How can a small helical protein grip a surface where exposed aromatic rings lie among charged loops? This site on the tRNA threonylcarbamoyladenosine biosynthesis protein TsaE asks a binder to cover those rings while accommodating both acidic and basic neighbours. All structures here come from modelling, and all effects on binding are predicted from them, not measured.

Target sequence: MTKLEINSAEDMQKLGASLAKTAKPHDLLLLNGDLGAGKTTMTQGLGRELGIHRPVKSPTFTIVREYREAKMPLFHMDFYRLENDDLSSIDLEGYLAEPGLVVIEWPQLVMNDLPDEFLQLTITRVDDSWDSTKRVVEFNAHGKRNKEWVKDALAEYNR

Starting binder, the first incumbent: QKLSRREVRRRLIEFIALAKAFKDFLEDDDDDVVIPGSESREERIARHRAEILEKEAEAQELLKDNPEEKEQFLEQYRREVL

In silico complex, binder last:
Amino acid sequence: MTKLEINSAEDMQKLGASLAKTAKPHDLLLLNGDLGAGKTTMTQGLGRELGIHRPVKSPTFTIVREYREAKMPLFHMDFYRLENDDLSSIDLEGYLAEPGLVVIEWPQLVMNDLPDEFLQLTITRVDDSWDSTKRVVEFNAHGKRNKEWVKDALAEYNR
Amino acid sequence: QKLSRREVRRRLIEFIALAKAFKDFLEDDDDDVVIPGSESREERIARHRAEILEKEAEAQELLKDNPEEKEQFLEQYRREVL
Repeated sequence: MTKLEINSAEDMQKLGASLAKTAKPHDLLLLNGDLGAGKTTMTQGLGRELGIHRPVKSPTFTIVREYREAKMPLFHMDFYRLENDDLSSIDLEGYLAEPGLVVIEWPQLVMNDLPDEFLQLTITRVDDSWDSTKRVVEFNAHGKRNKEWVKDALAEYNR
Repeated sequence: QKLSRREVRRRLIEFIALAKAFKDFLEDDDDDVVIPGSESREERIARHRAEILEKEAEAQELLKDNPEEKEQFLEQYRREVL
């Protein structure tokens, strides 16, 4: 089990960029954390590294945002507001079959519909002060590819 | 039961994040995939606006009961949402 301390929004974006630099098509990234914990901040850094120049926005209200202009397509999802009927209208299997990177925030409702190999990050605030930007990121890699992904991403982050 | 200062702050921060996400949704005119359905974009906005107004009322109640949090809440809200 690997934990990383993040001290600023810039460092959270750097982690996102490091994950993007070491990502491969069909990688699946699951992001856990409270609203405001930094999930979208990380994904903004990831998107920038993939060559997405328009704003990467939270998909909390759209459910899915697609960025196909990236060097590797990015499919950014948030199931915080997902209702049971919404899931049937989302072609999740189709997104997973495409050669791209899938990033899912709030994956709890869909865990049974996902493959058993993925990288899961949990982002937790260190303290409750208004001006704190400190976070702890816990990495849970499922499967051989994702264990290597964590290793490579952290090596890139610490470069 | 009374909420701790930590829990009050956590809920206020969560509201700011939700409000920011809704602002982004309102400004979204690009080609992102929207989940198909019978609901128009305008109907979806109206439904979510009602939900955000309810969350805003909850946040205002928290601030009323915890006035010491108000200055920093408004500063962060202005920075993130406005």

Each trial mutates the incumbent, the best binder so far, and is compared with it.

## Trial 1

Ile13→Leu, Glu14→His and Phe25→Trp leave the modelled interaction about the same. Binder Leu13 still rests on target Trp130, and binder Trp25 on target Phe61 and Thr62. Binder His14 removes a like-charge pairing with target Asp34 and hydrogen-bonds to target Tyr80, but binder Ile52 leaves target Phe61. The starting design stays.

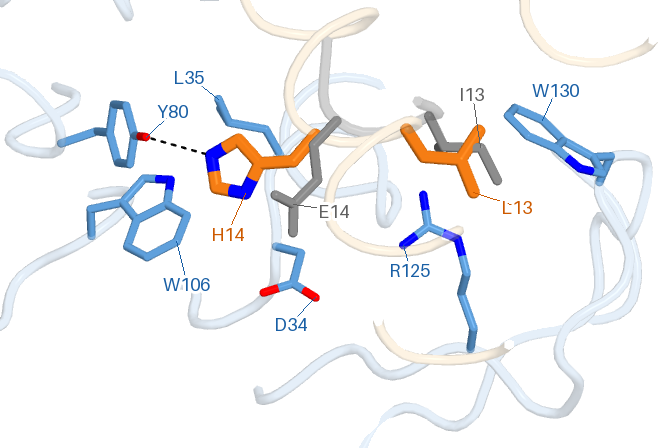
Glu14→His and Ile13→Leu near target Asp34, Tyr80 and Trp130, with old side chains gray, new ones orange and target residues blue. Each close-up shows one of several predicted models, with close polar atoms joined by dashes; the description keeps to bonds found in a majority of the models.

## Trial 2

With Phe22→Ile, Asp24→Trp and Glu69→Ile, the modelled interaction gets weaker. Binder Trp24 extends to target Ser58, but Ile69 cannot keep glutamate's hydrogen bond to target Trp130. Binder Ile22 meets target Phe61 without an aromatic ring. Either loss could matter, and the mutations are dropped.

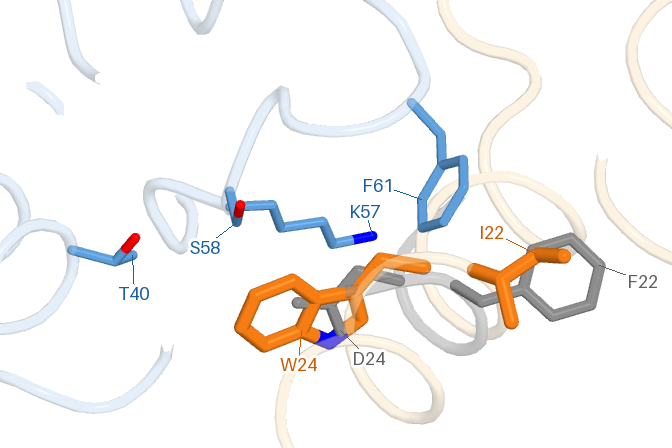
Asp24→Trp and Phe22→Ile with target Lys57, Ser58 and Phe61.

## Trial 3

Ile13→Arg and Gln76→His strengthen the modelled interaction. Both binder positions keep touching target Trp130 and add hydrogen bonds: Arg13 to the backbone of target Asp128, His76 to target Asp131. Binder Glu14 and Leu18 also engage target Tyr80. Combining ring coverage with polar anchoring plausibly outweighs placing an arginine near target Arg125. Both mutations enter the incumbent.

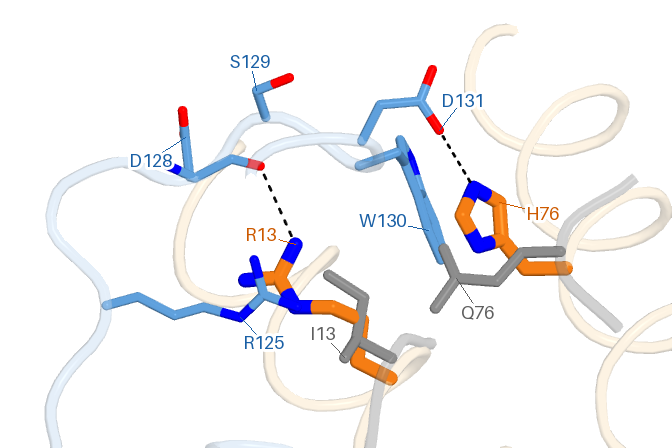
Ile13→Arg and Gln76→His around target Arg125, Asp128, Trp130 and Asp131.

## Trial 4

Pro36→Asp, Arg44→Ser and Ile52→Leu make little difference to the modelled interaction. Binder position 36 gives up target Ile63 and Ile90 and only grazes Ser89, while positions 44 and 52 no longer reach target Phe61. A backbone hydrogen bond from binder Val34 to target Val64 also goes. These contacts may be peripheral. The incumbent stands.

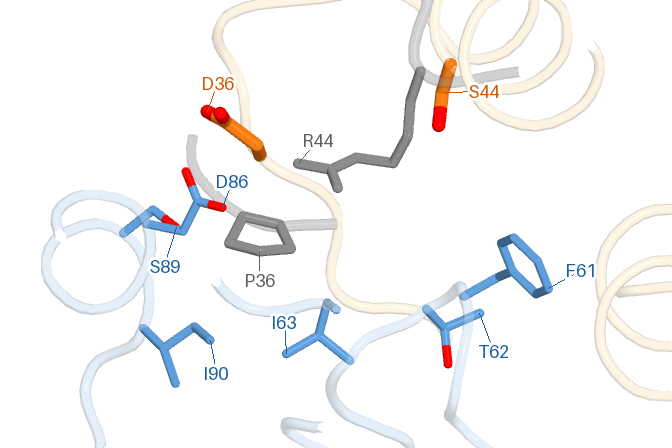
Pro36→Asp and Arg44→Ser near target Phe61, Ile63, Ser89 and Ile90.

## Trial 5

After Gly37→Ala, His48→Met and His76→Trp, the modelled interaction gets stronger. Binder Met48 lies against target Phe61 and Arg81, without histidine's hydrogen bond to the latter. Binder Trp76 keeps its contacts with target Trp130 and Asp131, while Ala37 loses a backbone hydrogen bond to target Ser89. Better nonpolar packing may explain the gain, though no mutation is isolated. All three are carried forward.

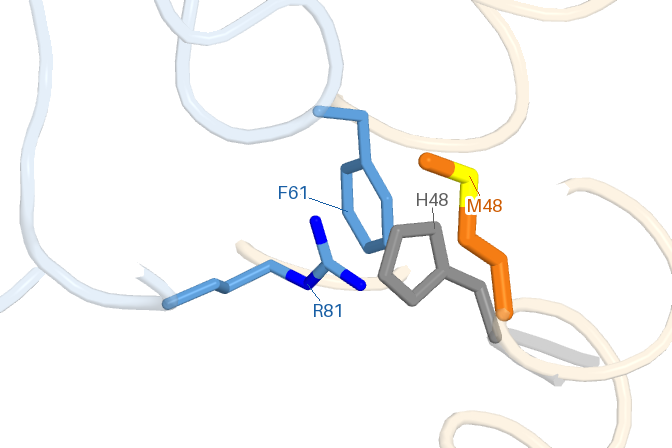
His48→Met beside target Phe61 and Arg81.

## Trial 6

Glu51→Phe and Trp76→His produce no clear change in the modelled interaction. Binder position 51, in the second helix, trades a salt bridge with target Arg81 for packing against Arg81 and Phe61. Binder His76 has the same partners as the tryptophan, suggesting that either ring serves. Neither mutation is kept.

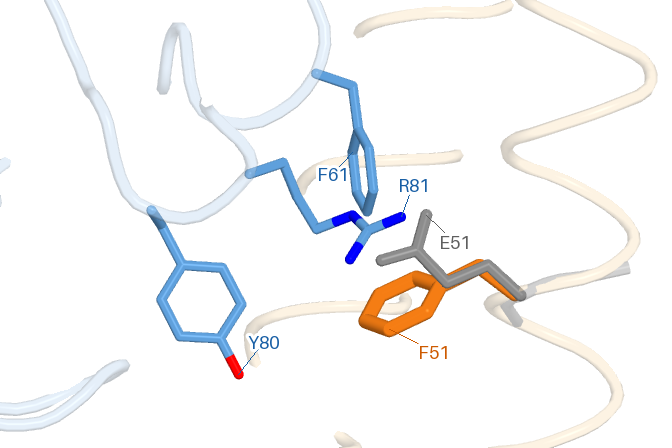
Glu51→Phe with target Phe61, Tyr80 and Arg81.

## Trial 7

Under Arg9→Leu and Ala37→Glu, the modelled interaction holds steady. Binder Leu9 still touches target Asp128 and Trp130 but loses arginine's polar bonds to Asp128. Nearby in the first helix, binder Arg5 and Arg6 form such bonds instead, perhaps compensating. Binder position 37 stays clear of the target. The incumbent remains.

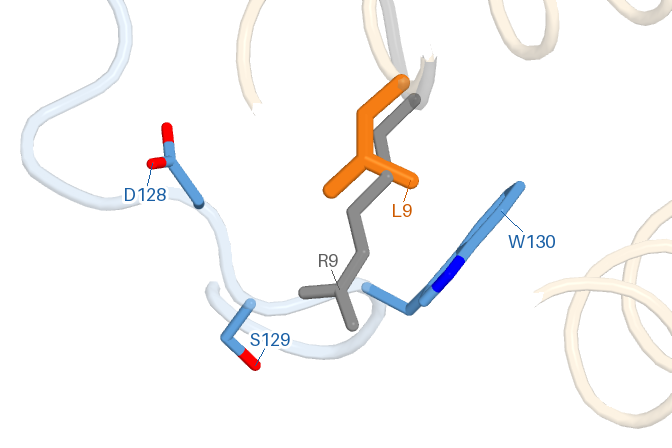
Arg9→Leu beside target Asp128, Ser129 and Trp130.

## Trial 8

Phe22→Tyr and Gln72→Gly make the modelled interaction much weaker. Binder Tyr22 still meets target Phe61, but its hydroxyl may suit nonpolar surroundings poorly. Binder Gly72 has no side chain to cover target Trp130 and could loosen the third helix. Binder Asp30 also loses its salt bridges to target Arg54 and Arg65. The pair is discarded.

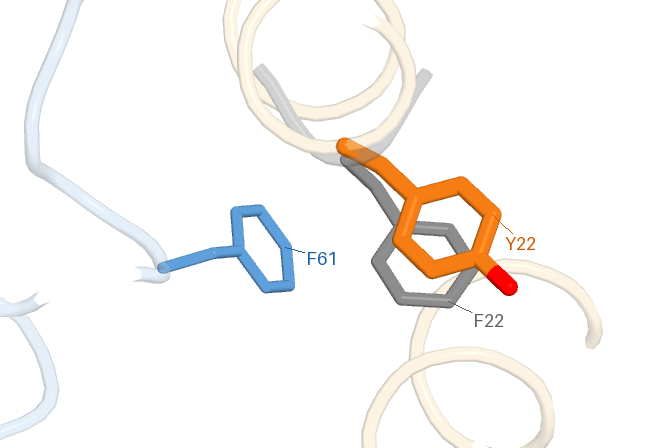
Phe22→Tyr next to target Phe61.

## Trial 9

Phe25→Met with Ser38→His weakens the modelled interaction. Binder Met25 retains target Phe61 and Thr62 as partners, and His38 in the binder's loop gains a hydrogen bond to target Asp86, but binder Asp30 loses its salt bridges. Since tryptophan is tolerated at 25 in trial 1, a ring may matter there. The incumbent is unchanged.

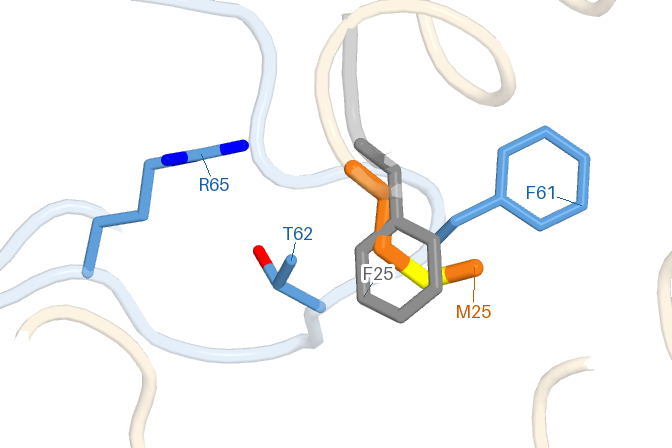
Phe25→Met with target Phe61, Thr62 and Arg65.

## Trial 10

Arg6→Ala, Ile35→Val and Glu51→Phe leave the modelled interaction essentially level. Binder Ala6 still touches target Asp128, and Val35 loses only a glancing contact with target Thr62. Binder Phe51 again replaces the salt bridge to target Arg81 with packing, so that exchange looks roughly even. None is adopted.

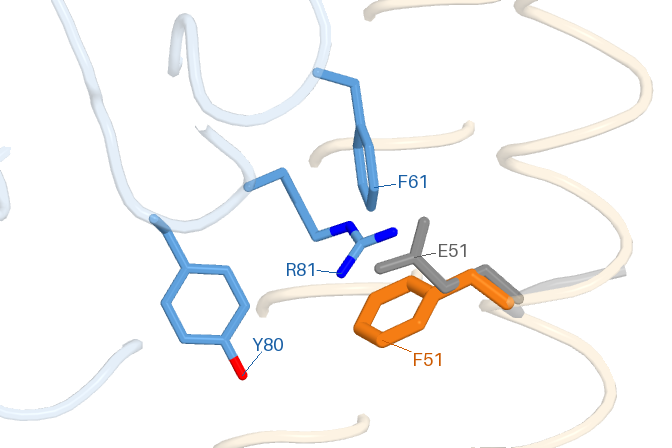
Glu51→Phe near target Phe61 and Arg81.

## Trial 11

With Leu18→Gln, Val34→Met and Met48→Glu, the modelled interaction gets far weaker. Binder Gln18 keeps target Leu35 but loses Phe61 and Tyr80. Binder Glu48 forms a salt bridge with target Arg81, and binder Met34 adds contact with target Ile90. Placing polar groups at two positions bordering target Phe61 probably costs more than these additions return. All three are dropped.

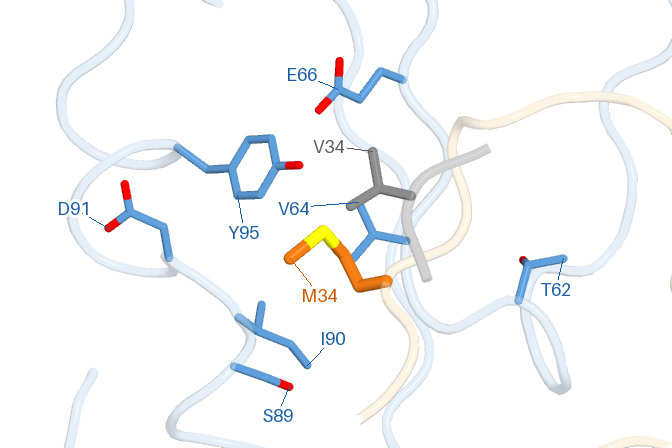
Val34→Met near target Val64 and Ile90.

## Trial 12

Leu18→Ile and Phe22→Leu yield a weaker modelled interaction. Binder Ile18 no longer reaches target Tyr80, while Leu22 only brushes target Phe61, which binder Ile52 also leaves. Both replacements are hydrophobic, so shape and reach appear to count as well. The incumbent stays.

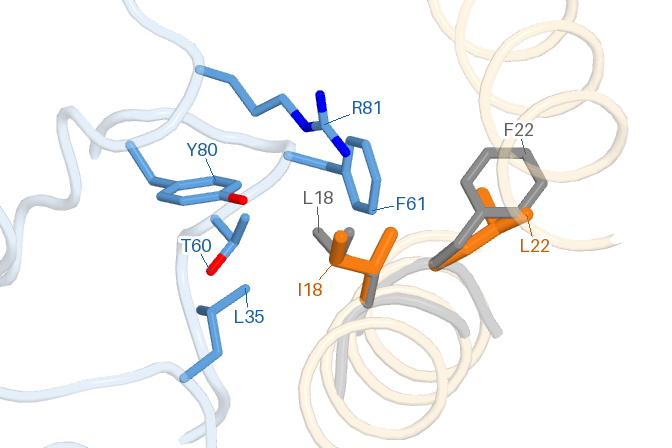
Leu18→Ile and Phe22→Leu with target Leu35, Phe61 and Tyr80.

## Trial 13

Phe22→Asp and Asp32→Tyr sharply weaken the modelled interaction. Binder Asp22 sets a carboxylate against target Phe61, where shedding water is likely costly. Binder Tyr32 touches target Arg54 but forfeits aspartate's salt bridge to it. Each side chain seems less suited to its partner, and neither is retained.

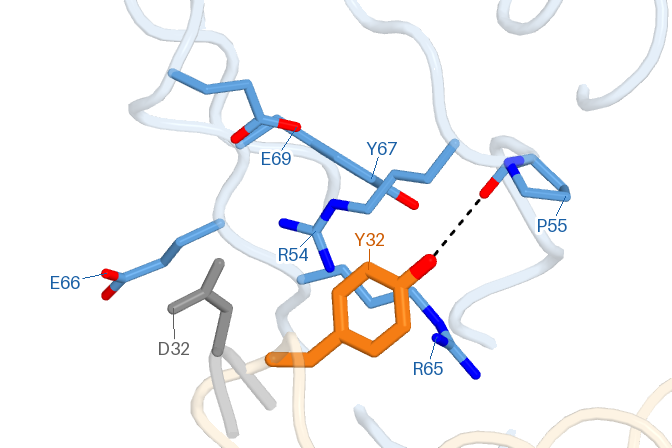
Asp32→Tyr near target Arg54 and Arg65.

## Trial 14

Following Arg13→Lys and Glu69→Asp, the modelled interaction is much weaker. Binder Lys13 still touches target Trp130 and bonds to the Ser129 backbone, but loses the Asp128 backbone bond and the packing on Arg125, whose like charge remains close. Arginine's flat, branched tip may bridge this loop better. Binder Asp69 keeps the hydrogen bond to target Trp130, while binder Glu14 and Leu18 lose target Tyr80. The pair is set aside.

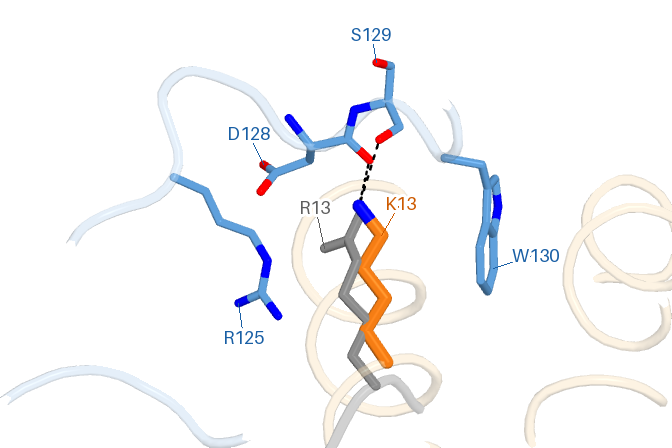
Arg13→Lys with target Arg125, Asp128, Ser129 and Trp130.

## Trial 15

Phe22→Met and Met48→Trp weaken the modelled interaction. Binder Met22 still touches target Phe61, and Trp48 both Phe61 and Arg81, so the contacts do not explain the decline. A poorer fit around that ring is one possibility. The incumbent is kept.

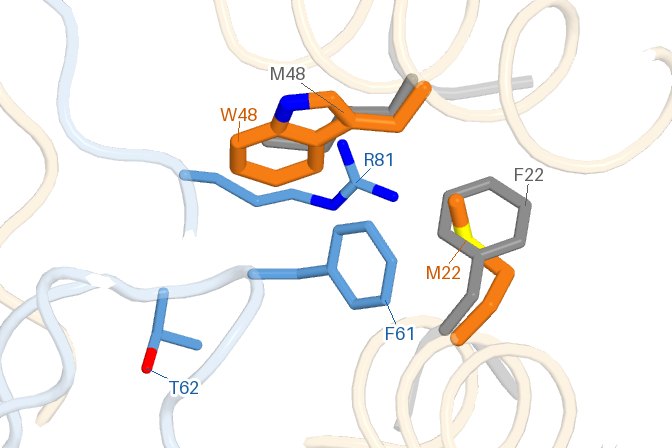
Met48→Trp and Phe22→Met around target Phe61 and Arg81.

## The resulting binder

The best design is the one from trial 5, which differs from the start by Ile13→Arg, Gly37→Ala, His48→Met and Gln76→Trp. Its modelled interaction is far stronger than the starting one, and its interface is predicted with confidence.

Final sequence: QKLSRREVRRRLREFIALAKAFKDFLEDDDDDVVIPASESREERIARMRAEILEKEAEAQELLKDNPEEKEQFLEWYRREVL

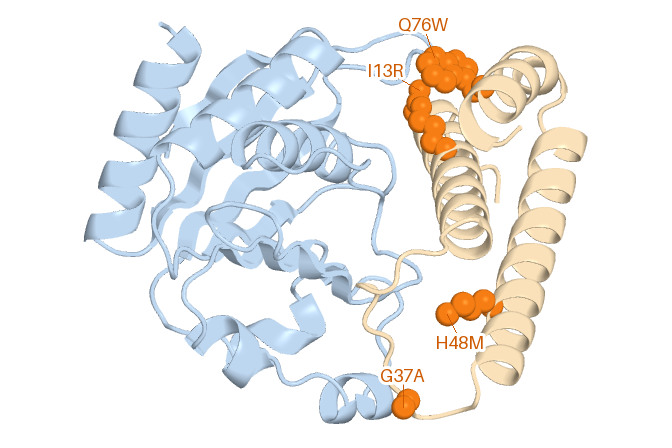
The final complex, with the target pale blue, the binder pale orange and side chains that differ from the start as orange spheres.

## What the target wants

The predictions favor enclosing two target rings, Phe61 and Trp130. Because mutations come in groups, preferences at single positions remain inferences.

Around target Phe61, they favor well-fitted nonpolar binder residues: Leu18, Phe22, an aromatic at 25 and Met48. Every trial replacing Phe22 weakens the modelled interaction, whether the substitute is aliphatic, aromatic or charged.

Around target Trp130, they favor packing combined with hydrogen bonding. Binder Arg13 reaches the loop backbone, Glu69 bonds to the ring, Gln72 helps cover it, and Trp or His at 76 also engages target Asp131.

In the binder's loop, Asp28, Asp30 and Asp32 complement target Arg54 and Arg65. Binder positions 6, 9, 35 to 37 and 51 appear more forgiving.

The predictions argue against polar replacements at binder positions 18 and 22, against shortening the side chains that surround target Trp130 at 13, 69 and 72, and against assuming that a substitution is safe because it preserves charge or hydrophobicity.